Researcher: The binder covers a long, largely helical stretch at the N-terminal end of a TIGR03792 family protein from Prochlorococcus, a surface rich in phenylalanines with charged and polar residues toward either end.

The target is MKINSNFKKRIKSFFFLFFSLFVFLNQINTHITEAIAMDNYKQELVVEELRLKVPAQYKEVWLKTEKKIWEPWLSSQDGFLGRQLFWDKEKEEALILVNWKSKKLWKSIPMSEVNVVQEKFEDNVKTDLNVSENPFELIYEGELNKQV

The starting minibinder is EFEYEEEIERQRERGLELLRRIADDGGDDEDDERQFERFLFRAFLDAVRYAAAFQRLALASDDPDEALYYLREAQNVFFLYYSLFEFLFRELDQ

Folding the sequences together gives this model.
């Protein structure tokens, strides 16, 4: 095909211009995609809040037993992202914040499995403290959504 | 649904037709060359229009999976139009 050299140069210029603009526009599209995916991930995050009575005299056993019994099982659960344990010296109360990837994953855990782990926890506590009943009363549990 | 894939195929056929006219003239008819240049510019504007329409649908979507689907479609528009221009440039270079 015999083609005018100036015409070919103009078309080559159009091609490079269009290519540069397509790369730029595609980068904007990719940035929007990443922003939506990140926002969707953040909106699904949920924090389980637990508050318990933990007397100062039993605090060390409570913490040890939480790490021995609950933490291995929680670490194996789909959607578990970690937890933080706090103890309020003045009120003698514990605060536990459990980070879940989603409410669906958190609530998909059968209560029967939760009850088995809690029974093991209470058995260990009663043995270690030489008491007939679990002293750690659940004050409340809540569902928190991260705002910032 | 935009049916942009069918439009791209029509534009491919039209682009080849315009290149055939230029080849038949031996490159002596500037009107055929200008028609091909206008065709390329209009096809580029269509690519932007289709991709922007999908981006607007994604931003308006309440469902993140639906939004991501539309952004995938916007990427496909850019890919198909890039392939169209690359194909036509190679045909011109022959």
């Amino acid at each position: 095909m015999k083609i005018n050299s100036n015409f070919k140069k103009r078309i080559k210029s159009f091609f490079f211009l269009f290519f540069s603009l397509f790369v730029f526009l595609n980068q904007i599209n990719t940035h929007i995609t990443e922003a939506i995916a990140m926002d969707n991930y953040k909106q699904e995050l949920v924090v389980e809040e637990l508050r318990l009575k933990v007397p100062a005299q039993y605090k060390e056993v409570w913490l040890k037993t939480e790490k021995k019994i609950w933490e291995p099982w929680l670490s194996s659960q789909d959607g578990f992202l970690g937890r933080q344990l706090f103890w309020d010296k003045e009120k003698e109360e514990a605060l536990i914040l459990v980070n879940w990837k989603s409410k669906k994953l958190w609530k998909s855990i059968p209560m029967s499995e939760v009850n088995v782990v809690q029974e093991k926890f209470e058995d260990n506590v009663k043995t270690d403290l030489n008491v007939s009943e679990n002293p750690f009363e659940l004050i409340y549990e809540g569902e928190l959504n991260k705002q910032v | 649904e935009f049916e942009y894939e069918e439009e791209i195929e029509r534009q491919r056929e039209r682009g080849l037709e315009l290149l055939r006219r230029i080849a038949d003239d031996g490159g002596d008819d500037e009107d055929d060359e200008r028609q091909f240049e206008r065709f390329l510019f209009r096809a580029f504007l269509d690519a932007v229009r289709y991709a922007a329409a999908f981006q607007r649908l994604a931003l308006a979507s309440d469902d993140p999976d639906e939004a991501l689907y539309y952004l995938r479609e916007a990427q496909n528009v850019f890919f198909l139009y890039y392939s169209l221009f690359e194909f036509l440039f190679r045909e011109l270079d022959q």

Modeller: Every structure and binding outcome here is computed rather than measured. Each trial changes the template, meaning the best design so far.

Researcher: If Glu33Lys, Phe44Tyr and Gln55Phe go into the binder, is the predicted complex more or less stable?

Modeller: Less stable. No reliable pose emerges, so only the old contacts offer clues. Lysine puts a positive charge where glutamate pairs with target Arg10, tyrosine adds a hydroxyl beside target Phe18, Leu21 and Phe22, and phenylalanine cannot keep the hydrogen bond to target Asn29.

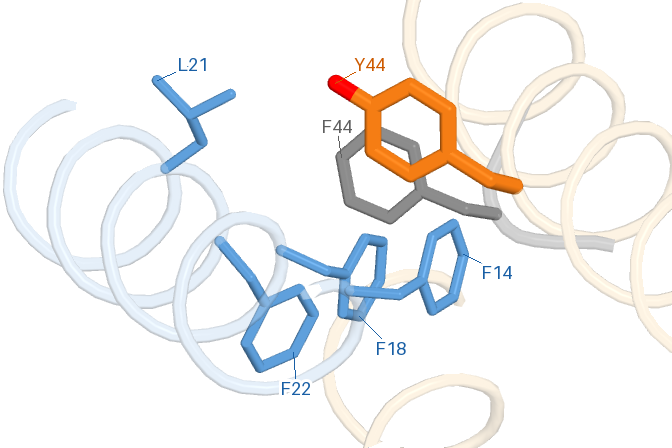
Phe44Tyr near target Phe14, Phe18, Leu21 and Phe22, with the old side chain gray, the new one orange and target residues blue. These views use one predicted model apiece and draw its polar contacts as dashes; a bond that most other predictions lack is treated as absent in the text.

Researcher: What are Glu33Gln, Tyr82Met and Glu86Ala likely to do to predicted binding?

Modeller: Likely enhance it. Glutamine replaces the salt bridge to target Arg10 with a hydrogen bond. Methionine keeps tyrosine's contact with target Phe22 but loses Phe15 and Phe19, while alanine now meets Phe19. Removing a hydroxyl and a charge may suit this aromatic surface. All three substitutions enter the template.

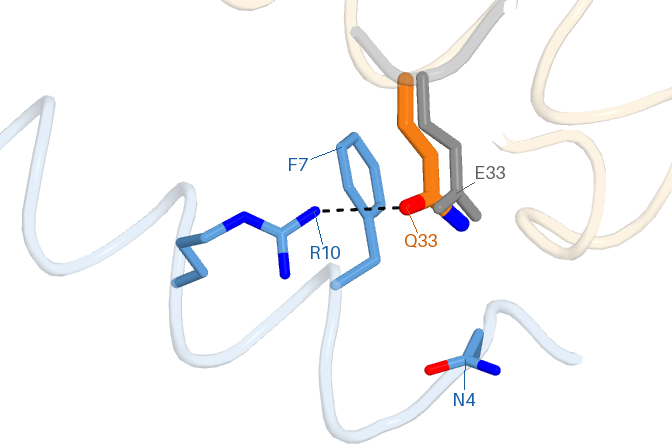
Glu33Gln with target Asn4, Phe7 and Arg10.

Researcher: Would Gln33Arg, Phe78Arg and Met82Phe be a predicted gain or loss for binding?

Modeller: A loss. Arg33 gives up the hydrogen bond to target Arg10, and Arg78 keeps target Leu25 but loses Phe22 and Asn26. Phe82 reaches more of the aromatic surface, but charges beside a like charge and an oily patch may outweigh that.

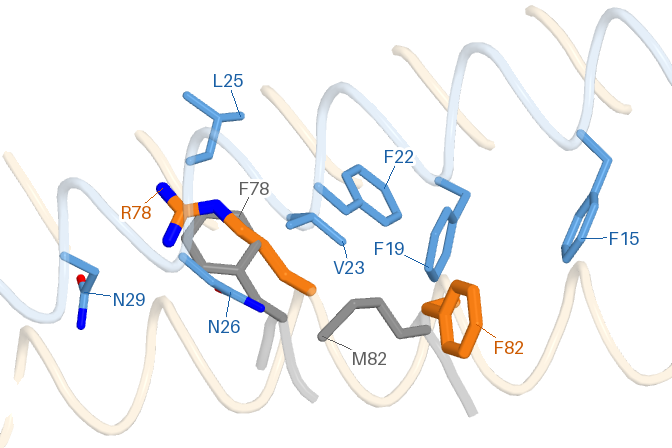
Phe78Arg and Met82Phe along the target surface from Phe15 to Asn29.

Researcher: Do Gln55Pro, Gln75Met and Phe89Val improve predicted binding?

Modeller: No, they make it much worse, leaving no trustworthy pose. The glutamines they replace hydrogen-bond to target Asn29 and Thr30, and the phenylalanine lies against target Lys12 and Phe15. Proline may also disrupt the binder's second helix.

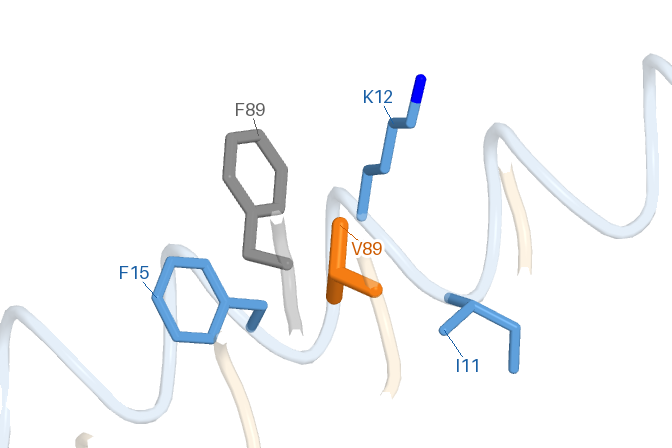
Phe89Val with target Ile11, Lys12 and Phe15.

Researcher: With Phe44Tyr, Ala47Ile and Pro64Ala, is the modelled complex more or less stable?

Modeller: Less stable. Tyr44 loses target Phe22 and Leu25 and picks up Leu17, while residue 47 shifts from target Phe22 to Phe18. Ala64 still meets target Asn40. The added bulk may push the second helix out of register.

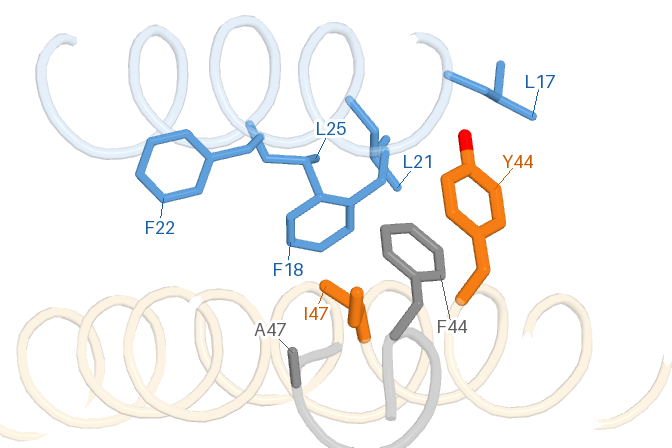
Phe44Tyr and Ala47Ile with target Leu17, Phe18, Leu21, Phe22 and Leu25.

Researcher: What should Ala23Ser, Phe78Ile and Phe89Glu do to binding in the model?

Modeller: Likely enhance it. Serine keeps the contact with target Met1, and isoleucine retains target Leu25 and Asn26 while releasing Phe22. Glutamate forms a salt bridge with target Lys12 and still touches Phe15, which suits the boundary between charged and oily surface. These are carried forward together.

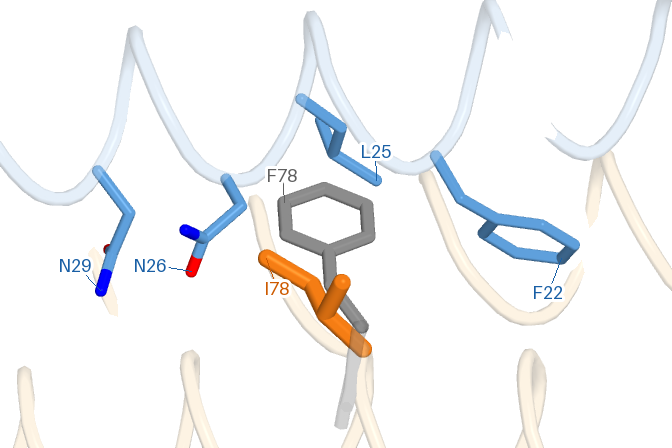
Phe78Ile with target Phe22, Leu25, Asn26 and Asn29.

Researcher: Are Phe36Trp, Leu71Ile, Phe79Trp and Ala86Ile an expected gain or loss?

Modeller: A loss. Trp36 trades target Phe15 for Phe7, Ile71 loses target Thr33 and the backbone hydrogen bond with Asn29, and Trp79 leaves target Asn26. Ile86 stays on target Phe19. The larger rings may fit poorly, though no substitution is isolated.

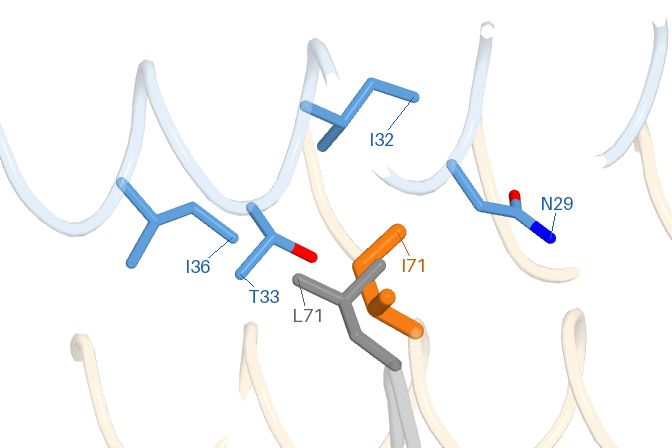
Leu71Ile with target Asn29, Ile32, Thr33 and Ile36.

Researcher: Do Gln33Glu, Ala51Leu and Ile78Met improve computed binding?

Modeller: No, they make it worse. Leucine newly reaches target Leu25 and methionine adds target Asn29. However, Glu33 loses the hydrogen bond to target Arg10 without restoring a salt bridge, and binder Gly26 and Asp28 let go of target Asn4. The new contacts apparently fail to compensate.

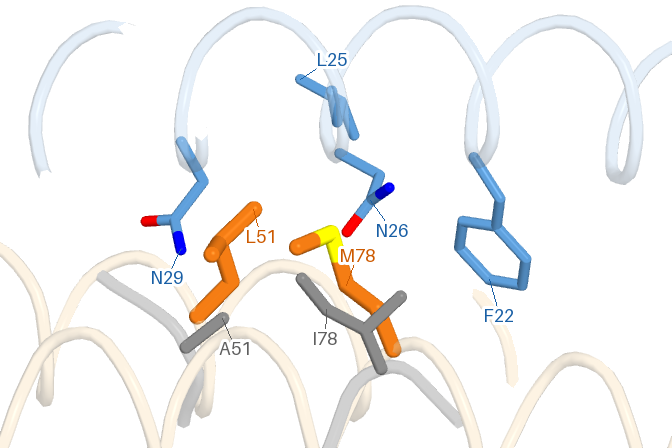
Ile78Met and Ala51Leu with target Phe22, Leu25, Asn26 and Asn29.

Researcher: Would Ser23Ala, Pro64Ala and Glu89Gln make the predicted complex more or less stable?

Modeller: About equally stable, so the template stands. Ala23 slips off target Met1, Ala64 keeps target Asn40, and Gln89 holds target Phe15 without the salt bridge to Lys12. That bridge therefore seems dispensable.

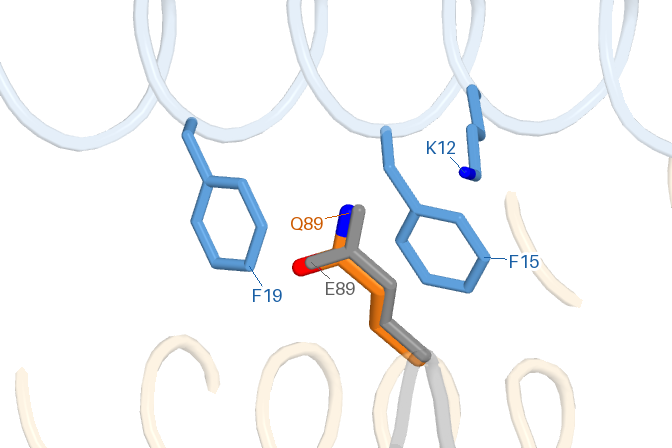
Glu89Gln with target Lys12, Phe15 and Phe19.

Researcher: What are Asp32Leu, Arg34Ala, Ala47Gly and Gln94Ala expected to do to binding?

Modeller: Likely nothing, and they are not kept. Positions 32 and 34 have no lasting target contact before or after, and 47 only grazes target Phe22. Residue 94 bonds to target Met1 through its backbone, which alanine does equally well.

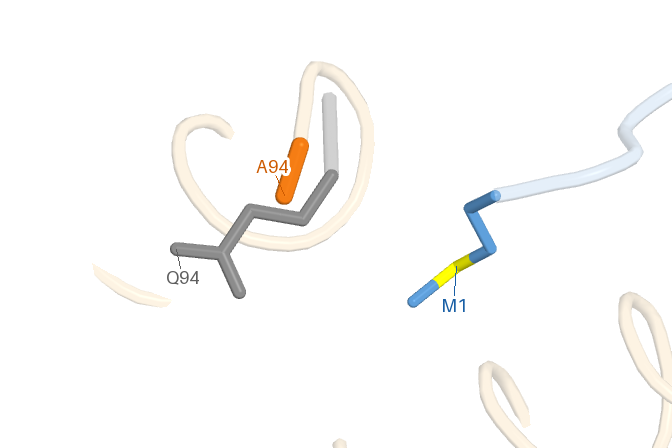
Gln94Ala beside target Met1.

Researcher: Do the predictions make Leu19Arg, Phe79Leu and Ala86Thr a gain or a loss?

Modeller: A loss. Residue 19 swaps a slight contact with target Met1 for one with Ile3. Leu79 loses target Asn26, and Thr86 merely brushes target Phe19, where its hydroxyl may be unwelcome. The binder's hydrogen bonds to target Asn4 and Arg10 also go.

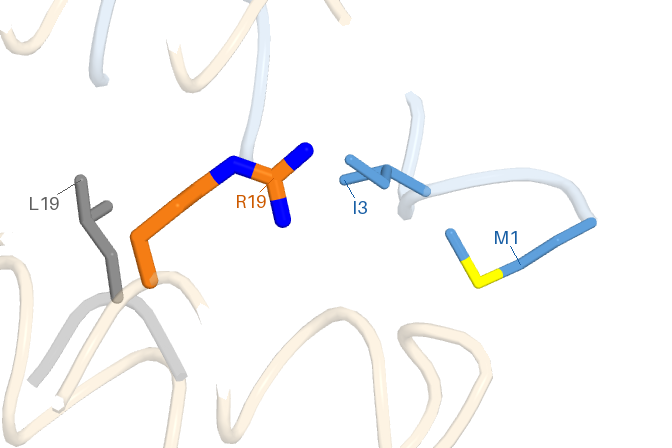
Leu19Arg with target Met1 and Ile3.

Researcher: Do Val48Ile, Leu71His and Phe85Val improve binding in the model?

Modeller: No, they make it far worse. Ile48 loses a marginal contact with target Leu25, and His71 trades target Thr33 for Ile36. Phe85 spans target Phe15, Phe18, Phe19 and Phe22, but valine reaches only Phe15 and Phe18. Shrinking that central ring is a plausible cause, though unproven.

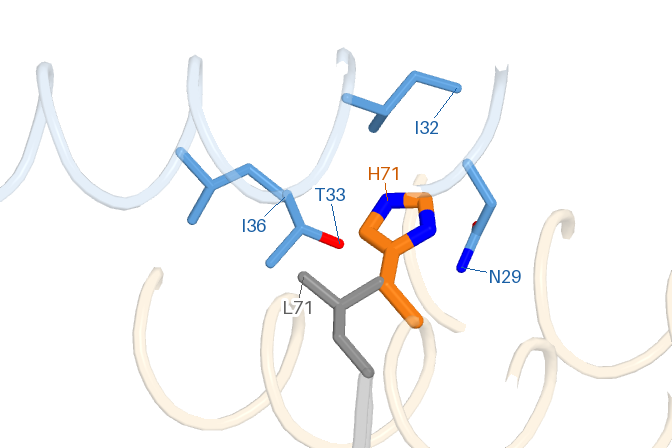
Leu71His with target Asn29, Ile32, Thr33 and Ile36.

Researcher: With Leu40Ile, Ala51Ile, Pro64Arg and Gln94Ala, is the computed complex more or less stable?

Modeller: More stable. Ile40 adds target Phe14 to Ile11, Phe15 and Phe18, and Ile51 lightly meets target Phe22 and Leu25. Arg64 leaves target Asn40 to lie along Ile36 and Tyr41 and form a salt bridge with Asp39, using both its long hydrocarbon stem and its charge. Ala94 keeps its backbone bond. All four join the template, although binder Gln33 loses its hydrogen bond to target Arg10.

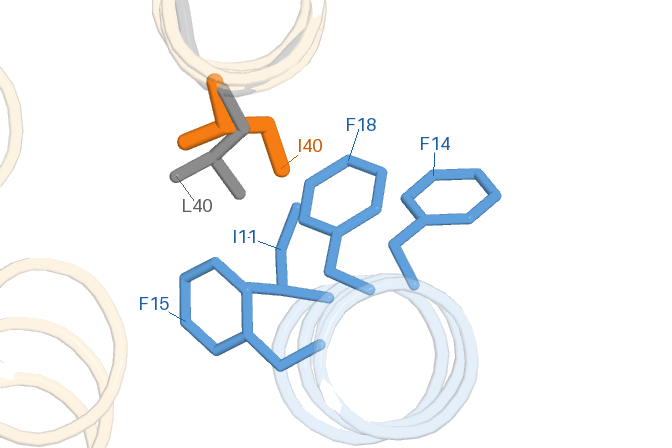
Leu40Ile with target Ile11, Phe14, Phe15 and Phe18, the old binder laid onto the new pose.

Researcher: What are Asp63Tyr, Leu71Val and Leu88Phe likely to do to modelled binding?

Modeller: Likely nothing, so the template is unchanged. Tyr63 finds target Gln43 and Leu45, which aspartate does not. Val71 touches target Asn29 and Ile32 but loses Thr33 and the backbone hydrogen bond, and Phe88 keeps target Phe15. Gains and losses may cancel.

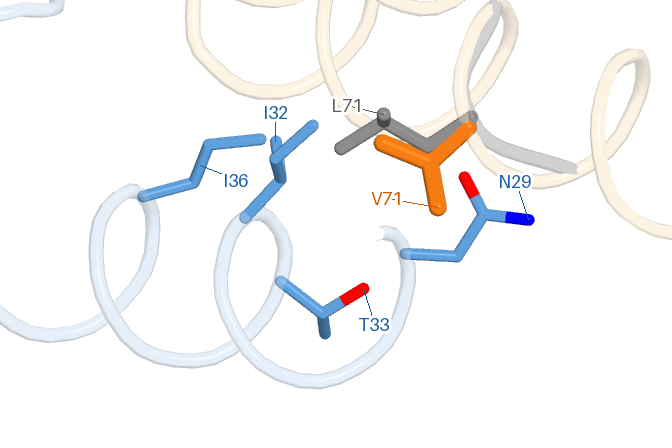
Leu71Val with target Asn29, Ile32, Thr33 and Ile36, the old binder laid onto the new pose.

Researcher: Would Asp28Glu, Asp62Gly and Leu92Gln be a predicted gain or loss?

Modeller: A loss. The longer Glu28 misses the hydrogen bond to target Asn4, and Gly62 drops faint contacts with target Tyr41 and Lys42. Polar Gln92 keeps target Lys8 and Ile11 but loses Ile3. Binder Leu19 and Ser23 also release target Met1, suggesting a looser hold on the target's N-terminus.

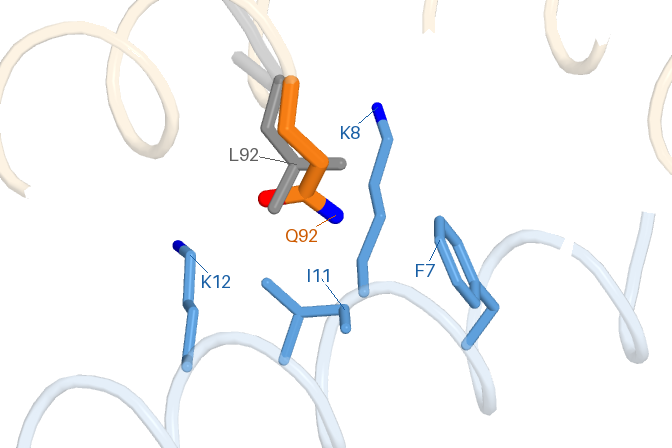
Leu92Gln with target Phe7, Lys8, Ile11 and Lys12, the old binder laid onto the new pose.

Researcher: Do Ala47Pro, Leu71Arg and Leu88Pro improve expected binding?

Modeller: No, they make it much worse, and the pose becomes unreliable. The prolines replace residues touching target Phe22 and Phe15 and probably distort both contact helices. Arginine brings a charge to where leucine rests on target Ile32 and Thr33.

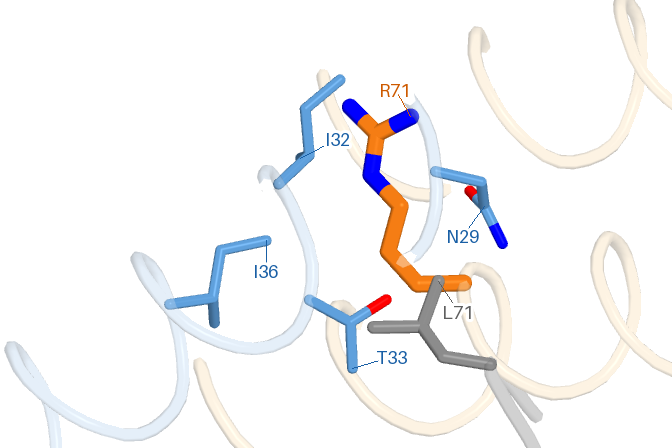
Leu71Arg with target Asn29, Ile32, Thr33 and Ile36.

Researcher: If Leu19Ala, Ala67Gly and Glu91Asp go in, is the predicted complex more or less stable?

Modeller: Less stable. Every side chain gets shorter. Residue 19 loses target Met1, 67 loses target Tyr41, and 91 loses its slight touch on Met1. Glycine and aspartate may also weaken the helix they sit in.

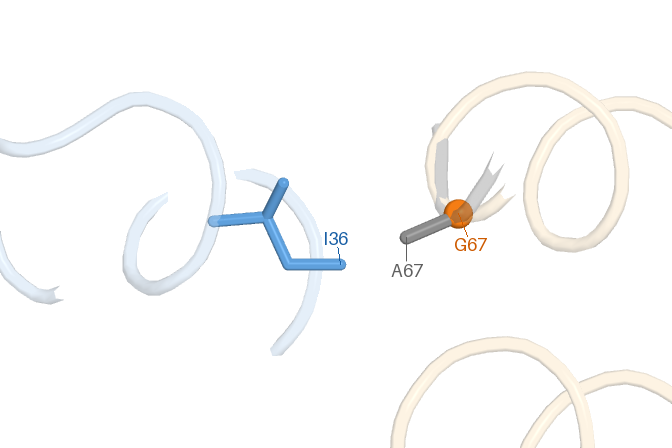
Ala67Gly near target Ile36, the old binder laid onto the new pose.

Researcher: Which design comes out best overall?

Modeller: The template carrying Ala23Ser, Glu33Gln, Leu40Ile, Ala51Ile, Pro64Arg, Phe78Ile, Tyr82Met, Glu86Ala, Phe89Glu and Gln94Ala. It is predicted to bind far better than the start, with a confidently modelled interface.

Its sequence is EFEYEEEIERQRERGLELLRRISDDGGDDEDDQRQFERFIFRAFLDAVRYIAAFQRLALASDDRDEALYYLREAQNVIFLYMSLFAFLERELDA

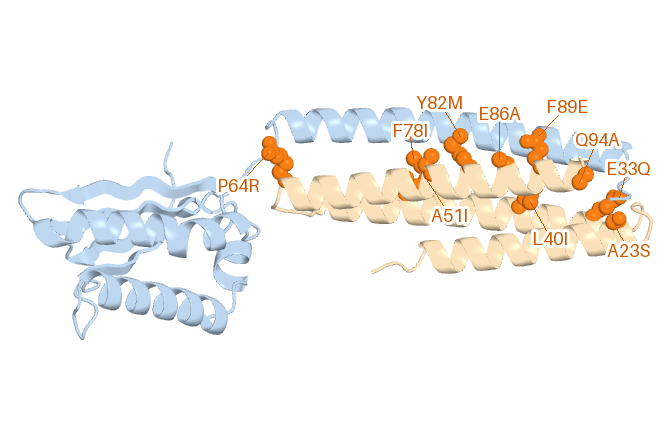
The whole final complex, target pale blue and binder pale orange, with side chains that differ from the start as orange spheres.

Researcher: So what does this target want from a binder?

Modeller: The predictions favor a hydrophobic face over the target's phenylalanines from Phe7 to Phe22. Binder Phe36, Phe41, Phe44 and Phe85 supply rings, with aliphatic side chains at 40, 78, 82 and 88 and a small alanine at 86. Binder Leu68 and Leu71 cover the target from Ile32 to Ala37, while Leu19 and Leu92 hold its N-terminal end.

At the edges they favor polar partners: binder Asp28 for target Asn4, Glu37 for Arg10, Gln55 for Asn29 and Arg64 for Asp39, plus glutamine at 33 and glutamate or glutamine at 89.

They disfavor prolines within the contact helices, positive charge at binder 33, 71 or 78, tyrosine at 44 and a small side chain at 85. Since the substitutions come in groups, each of these preferences is an inference.